Engineer: The target is a HicB-like antitoxin domain-containing protein from Lactobacillales.

Target sequence: MLFYLAVFTQGERYITVTFPDIPSAITQGKTQEEALEMAQEVLGFALEDYEKYPKASDIVELQKQHPESTIAVIGIDMAAYNRRYHSKKAPNPFD

Starting minibinder: GRRPVTVDLLVAREDVPRVLAALAPEALEVTVRPRGRYRIVRVRMLAEDPRDLIRFLPRIHDRMGPDGPPLPMRNRDPFSPADQ

A model of the two together, with the target as the first chain:
Amino acid sequence: MLFYLAVFTQGERYITVTFPDIPSAITQGKTQEEALEMAQEVLGFALEDYEKYPKASDIVELQKQHPESTIAVIGIDMAAYNRRYHSKKAPNPFD
Amino acid sequence: GRRPVTVDLLVAREDVPRVLAALAPEALEVTVRPRGRYRIVRVRMLAEDPRDLIRFLPRIHDRMGPDGPPLPMRNRDPFSPADQ
Repeated sequence: MLFYLAVFTQGERYITVTFPDIPSAITQGKTQEEALEMAQEVLGFALEDYEKYPKASDIVELQKQHPESTIAVIGIDMAAYNRRYHSKKAPNPFD
Repeated sequence: GRRPVTVDLLVAREDVPRVLAALAPEALEVTVRPRGRYRIVRVRMLAEDPRDLIRFLPRIHDRMGPDGPPLPMRNRDPFSPADQ
């Protein structure tokens, strides 16, 4: 189980989601609930590109650096994530 | 100045035509690859700095309208470490 911090920034129409430790990952939602759901989805999507997963920042340290930001811890099980997408791509010829 | 960057969007299969139409005004190149019920829509476009990518998503969503899908994005060509 991996955990990364997501920063939620309210724009005019959308809440933008970014990850300080995964700068390649960006998404948005129209509500906080949708943005939170998309944060987990984009975390898995971006982590697919890594041979070695980035080191996660400490939430206490990051919150001190961003005292006015909304920050949440987003968890992901990459083994479960990869199994879900692997099983949907092509039949295993040894089934 | 602006430079080419590549991003991937995770798009539900049924939403791809709408997303492609929204990308058309600014995409240099778009490819689509299957991923189960989803498609990975790869977009080559011009960007000046990382903030352009953050502004890109609201712009695309606005072109699709208020019921357009959310678009998880991953940057394939991250800016230099000094830009991060």

Every structure and every gain, loss or tie here is computed rather than measured.

The first variant is D67->N, in a binder loop that only grazes target K30. What happens?

Analyst: Computed binding goes down. N67 still grazes K30, while binder H61 shifts its packing from K30 to target Q28. Losing a negative charge near that lysine may be the cost.

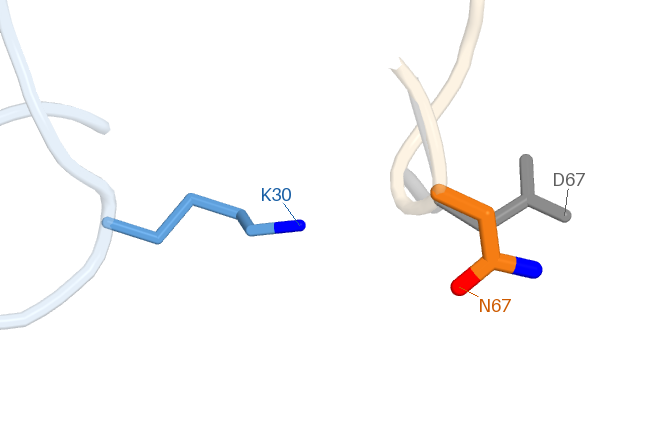
D67->N near target K30, with the old side chain gray, the new one orange and target residues blue. Only one of the repeated predictions is pictured each time, with dashes for its possible hydrogen bonds; some don't hold up in repeat predictions, and the text doesn't count them.

Engineer: What about L57->N? This leucine in the binder's second helix packs against target I26, T27 and Q28, and hydrogen-bonds to Q28 through backbone.

Analyst: It is predicted to bind far more weakly, with no reliable pose. A short polar side chain probably cannot cover this stretch of strand as leucine does.

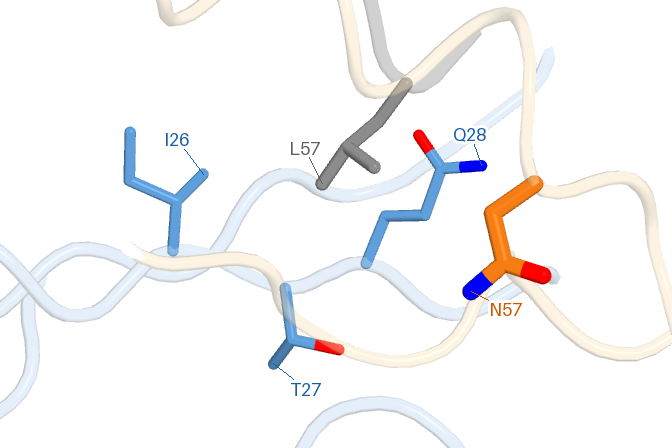
L57->N overlaid on the earlier pose, with target I26, T27 and Q28.

Engineer: And I54->L + L57->Q? I54, on the same helix, rests on target T16.

Analyst: The modelled interface deteriorates. L54 meets target I26 instead, and Q57 keeps only its packing on Q28. That fits a preference for a hydrophobic residue at 57, though either mutation could contribute.

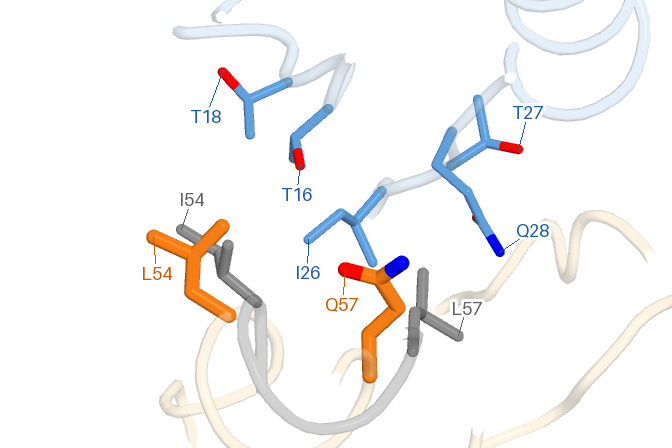
I54->L + L57->Q with target T16, T18 and I26 to Q28.

Engineer: How about P70->E + L71->A, in a binder loop? P70 lies against target E34 and M38, while L71 brushes target I26 and T27.

Analyst: This comes out far behind in the prediction, without a dependable pose. Glutamate may repel E34, and alanine may leave the loop less supported.

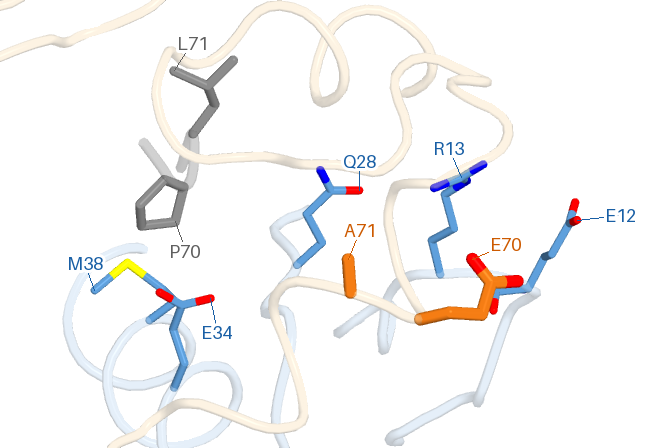
P70->E + L71->A overlaid on the earlier pose, with target E12, R13, Q28, E34 and M38.

Engineer: Take L10->V + I54->T. L10, on the binder's first strand, contacts target E41 and F45, and I54 contacts target T16.

Analyst: Weaker binding is predicted. V10 reaches only F45, T54 stays on T16, and binder L57 loses its hydrogen bond to target Q28. Both side chains shrink, which may loosen the packing.

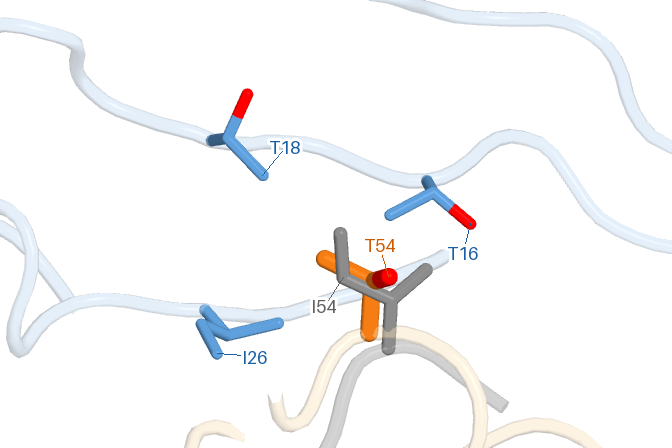
I54->T with target T16, T18 and I26.

Engineer: What does R35->N + L71->P do? R35, on the binder's second strand, forms a salt bridge with target E48 and leans on target Y85. L71 skims target I26 and T27.

Analyst: Computed binding drops sharply, and the pose is uncertain. Proline removes a backbone NH and may distort the loop, but the two effects cannot be separated.

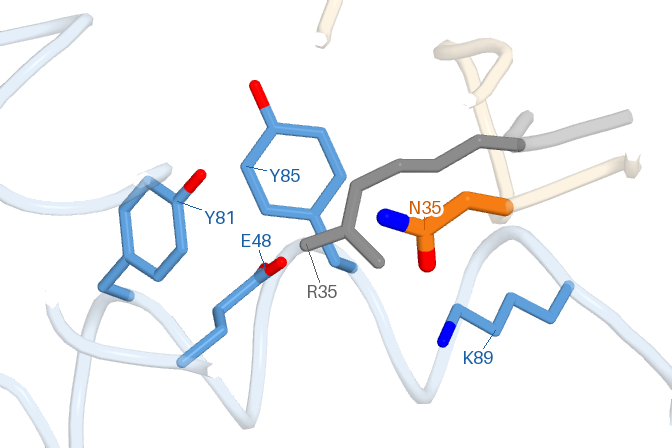
R35->N overlaid on the earlier pose, with target E48, Y81, Y85 and K89.

Engineer: And R35->E + D62->Q? R35 pairs with target E48. D62, on the second helix, forms a salt bridge with target R13, and both hydrogen-bonds to and packs against target Y14.

Analyst: The modelled interface deteriorates badly, leaving no trustworthy pose. Plausibly, E35 repels E48 while neutral Q62 gives up the attraction to R13.

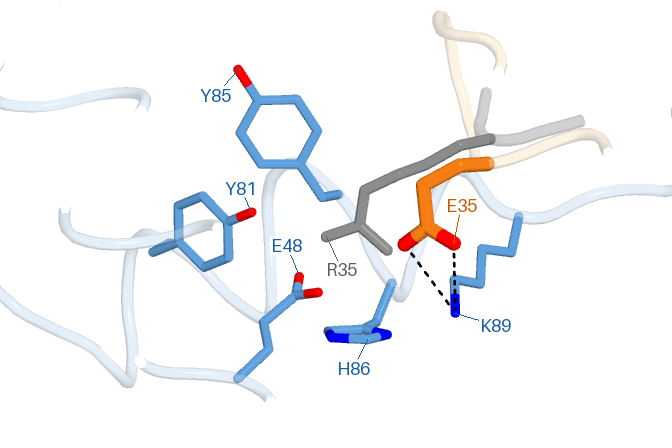
R35->E with target E48, Y81, Y85, H86 and K89.

Engineer: Consider L71->S + P72->D. L71 has only its light contact with target I26 and T27, and P72 sits on target M38 and V42.

Analyst: The variant is predicted to bind much more weakly and cannot be placed reliably. Aspartate likely suits that hydrophobic patch poorly, though serine may share the blame.

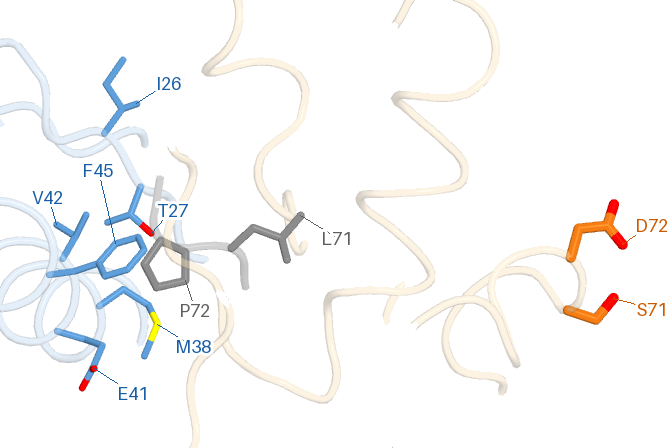
L71->S + P72->D overlaid on the earlier pose, with target I26, T27, M38, E41, V42 and F45.

Engineer: What about P70->A, where the proline touches target E34 and M38?

Analyst: It comes out ahead in the prediction and becomes the best design so far. A70 keeps both contacts, and binder P58 gains packing on target Q28. Alanine may let the loop settle while remaining small and nonpolar.

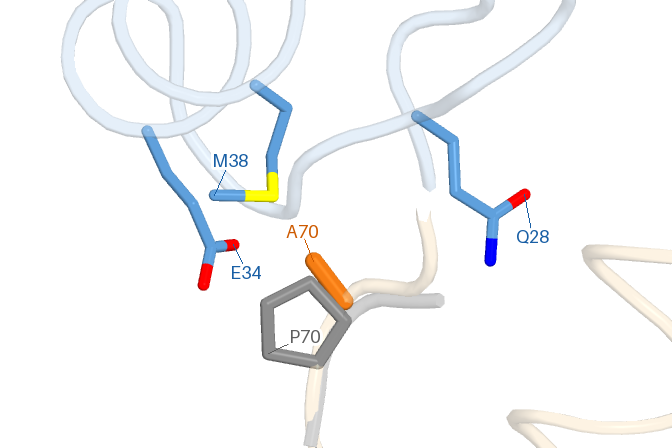
P70->A with target Q28, E34 and M38.

Engineer: With A70 in place, how does D62->R + P81->L fare? D62 engages target R13 and Y14, while loop residue P81 has no stable contact.

Analyst: Computed binding falls. R62 only grazes target E12 and R13, and binder P58 loses Y14, although L81 finds target P23. Facing R13 with another positive charge is a likely cost.

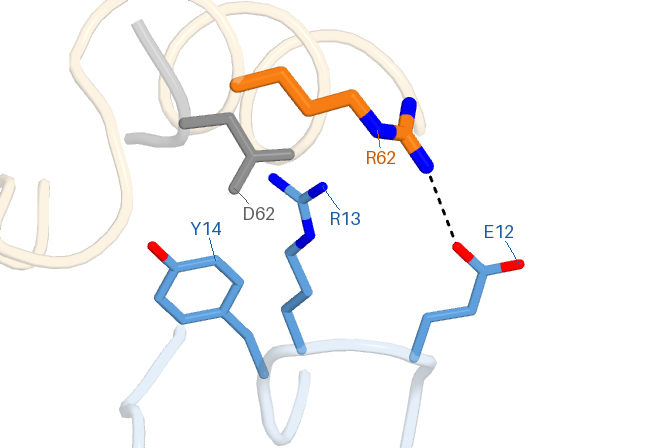
D62->R with target E12, R13 and Y14.

Engineer: And L71->F + P72->K? L71 now makes a backbone hydrogen bond to target T27, and P72 contacts target M38, E41 and V42.

Analyst: It falls far behind in the prediction, with no convincing pose. Lysine could be as unsuited to this patch as aspartate, or phenylalanine could crowd the loop.

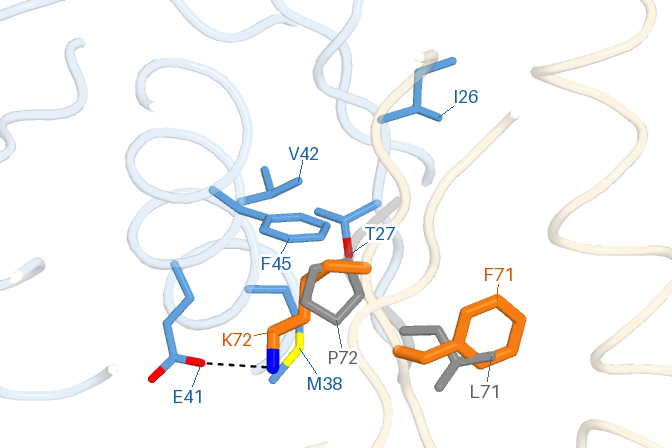
L71->F + P72->K with target I26, T27, M38, E41, V42 and F45.

Engineer: What of L10->V + L71->N? L10 meets target E41 and F45, and L71 has its bond to target T27.

Analyst: Much weaker binding is predicted, and no pose is well defined. An earlier variant with V10 kept its pose, so suspicion falls on the polar N71, though the background differs.

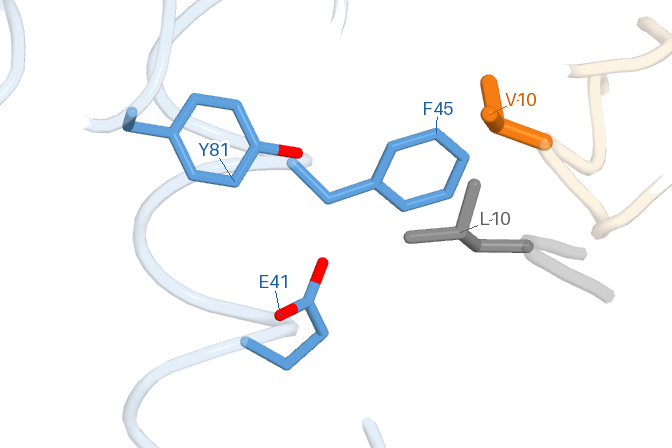
L10->V overlaid on the earlier pose, with target E41, F45 and Y81.

Engineer: Then I54->L + L71->I? Here I54 rests on target T18, and L71 bonds to target T27.

Analyst: The modelled interface deteriorates. L54 moves to target I26, and I71 loses the hydrogen bond, merely brushing I26 to Q28. Both mutations swap isomers, so side-chain shape seems to matter.

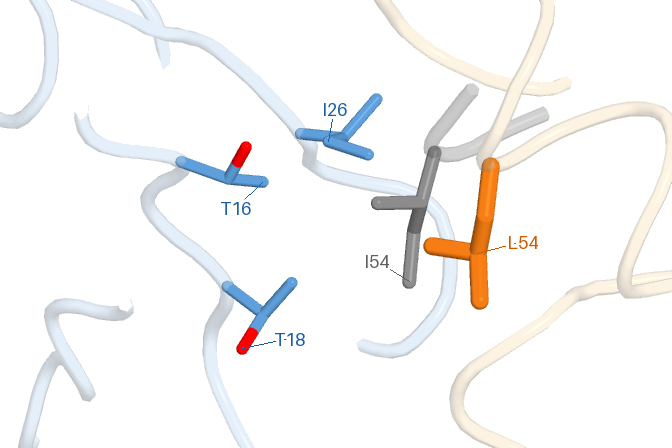
I54->L with target T16, T18 and I26.

Engineer: How about R35->P? The arginine has its salt bridge to target E48, a hydrogen bond to target Y81 and packing on target Y85.

Analyst: Computed binding is about unchanged, and the mutation is not kept. P35 only skims target P91, while binder L53 gains target I26. Apparently the arginine's contacts are not indispensable.

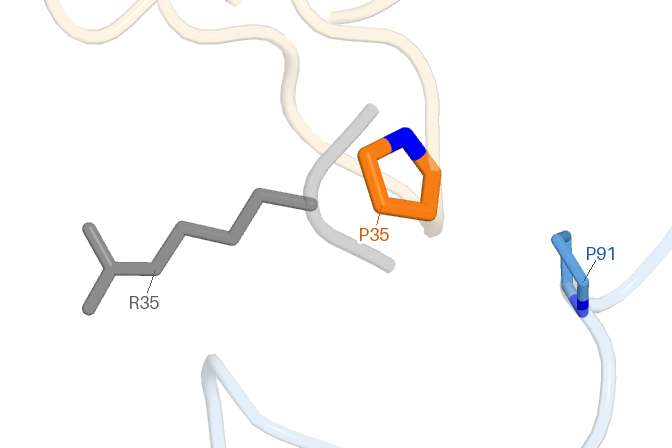
R35->P with target P91, the old binder overlaid on the new pose.

Engineer: And R35->L, replacing the same partner of target E48, Y81 and Y85?

Analyst: That is predicted to bind far more weakly, with no reliable pose. Lost contacts alone cannot explain it, since proline loses them too.

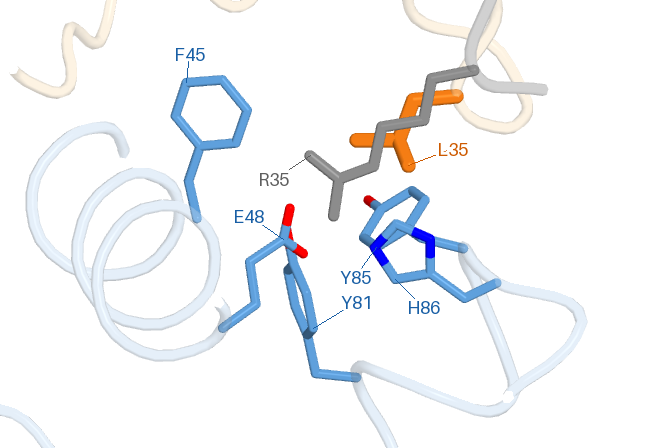
R35->L with target F45, E48, Y81, Y85 and H86.

Engineer: What about D8->E + M73->L? D8, on the binder's first strand, touches target F45. M73, on its fourth, packs against target I26 and pairs with it backbone to backbone.

Analyst: Computed binding goes up, making this the best design so far. Both residues keep those contacts, and binder L53 gains I26 while binder P58 loses target Q28. Leucine may fit I26 more snugly, or glutamate may cover F45 better, but neither is tested alone.

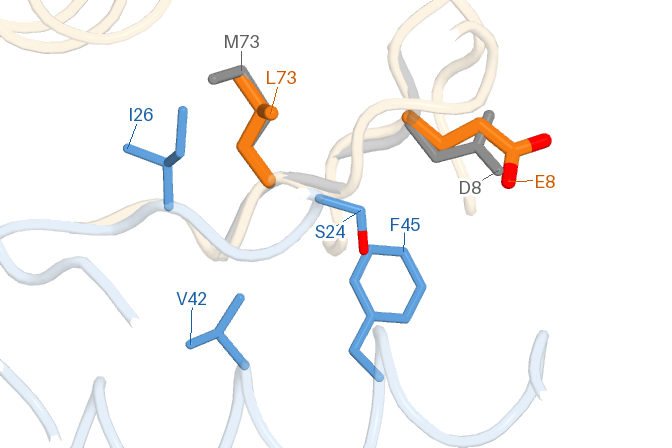
D8->E + M73->L with target S24, I26, V42 and F45.

Engineer: On that design, what does G36->R + R76->K do? Both are in binder loops. G36 grazes target Y85, and R76 forms a salt bridge with target D49.

Analyst: The modelled interface improves, and both mutations are kept. R36 packs on Y85 and hydrogen-bonds to the backbone of target R84 and H86. K76 retains the salt bridge and adds packing on D49. Arginine's reach to the end of a target helix may help, but the credit belongs to the pair.

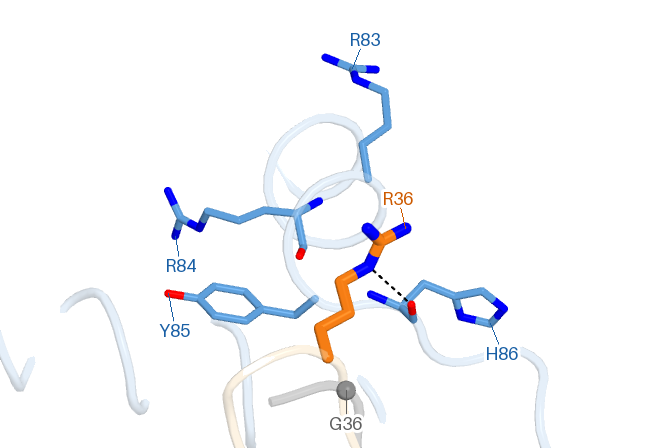
G36->R with target R83 to H86.

Engineer: Which design is best overall?

Analyst: This one, carrying D8->E + G36->R + P70->A + M73->L + R76->K. It comes out far ahead of the start in the prediction, with a confidently modelled interface.

Final sequence: GRRPVTVELLVAREDVPRVLAALAPEALEVTVRPRRRYRIVRVRMLAEDPRDLIRFLPRIHDRMGPDGPALPLRNKDPFSPADQ

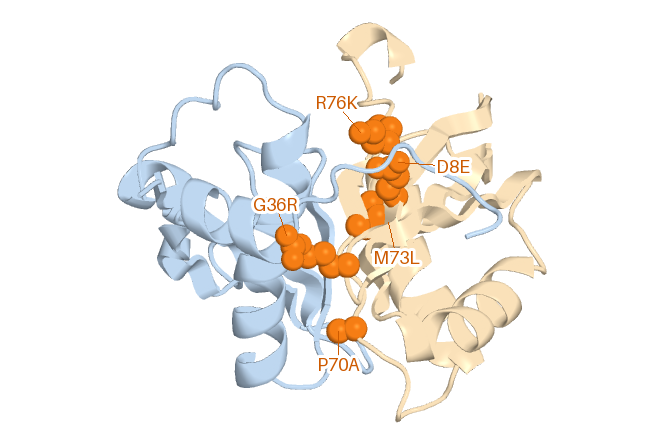
The final complex, target pale blue and binder pale orange, with mutated side chains as orange spheres.

Engineer: What does this target want from a binder?

Analyst: The predictions favor hydrophobic cover for the target's I26 strand from binder L53, I54, L57 and L73, with backbone pairing from binder 73 and 75 to target I26 and S24. They favor small, nonpolar A70 and P72 along the target's M38 helix, leucine between them, and E8, L10 and I40 against target F45.

Around these, they favor complementary charges: binder D62 by target R13, and binder R74 and K76 by target E48 and D49. Binder R36 reaches the target's Y85 region, and arginine suits 35, although proline is tolerated.

They disfavor polar residues at binder 57, leucine at 35 and asparagine at 67. Charges at 70 or 72, replacing L71 and removing the acid at 62 also look risky, though those appear only in paired mutations.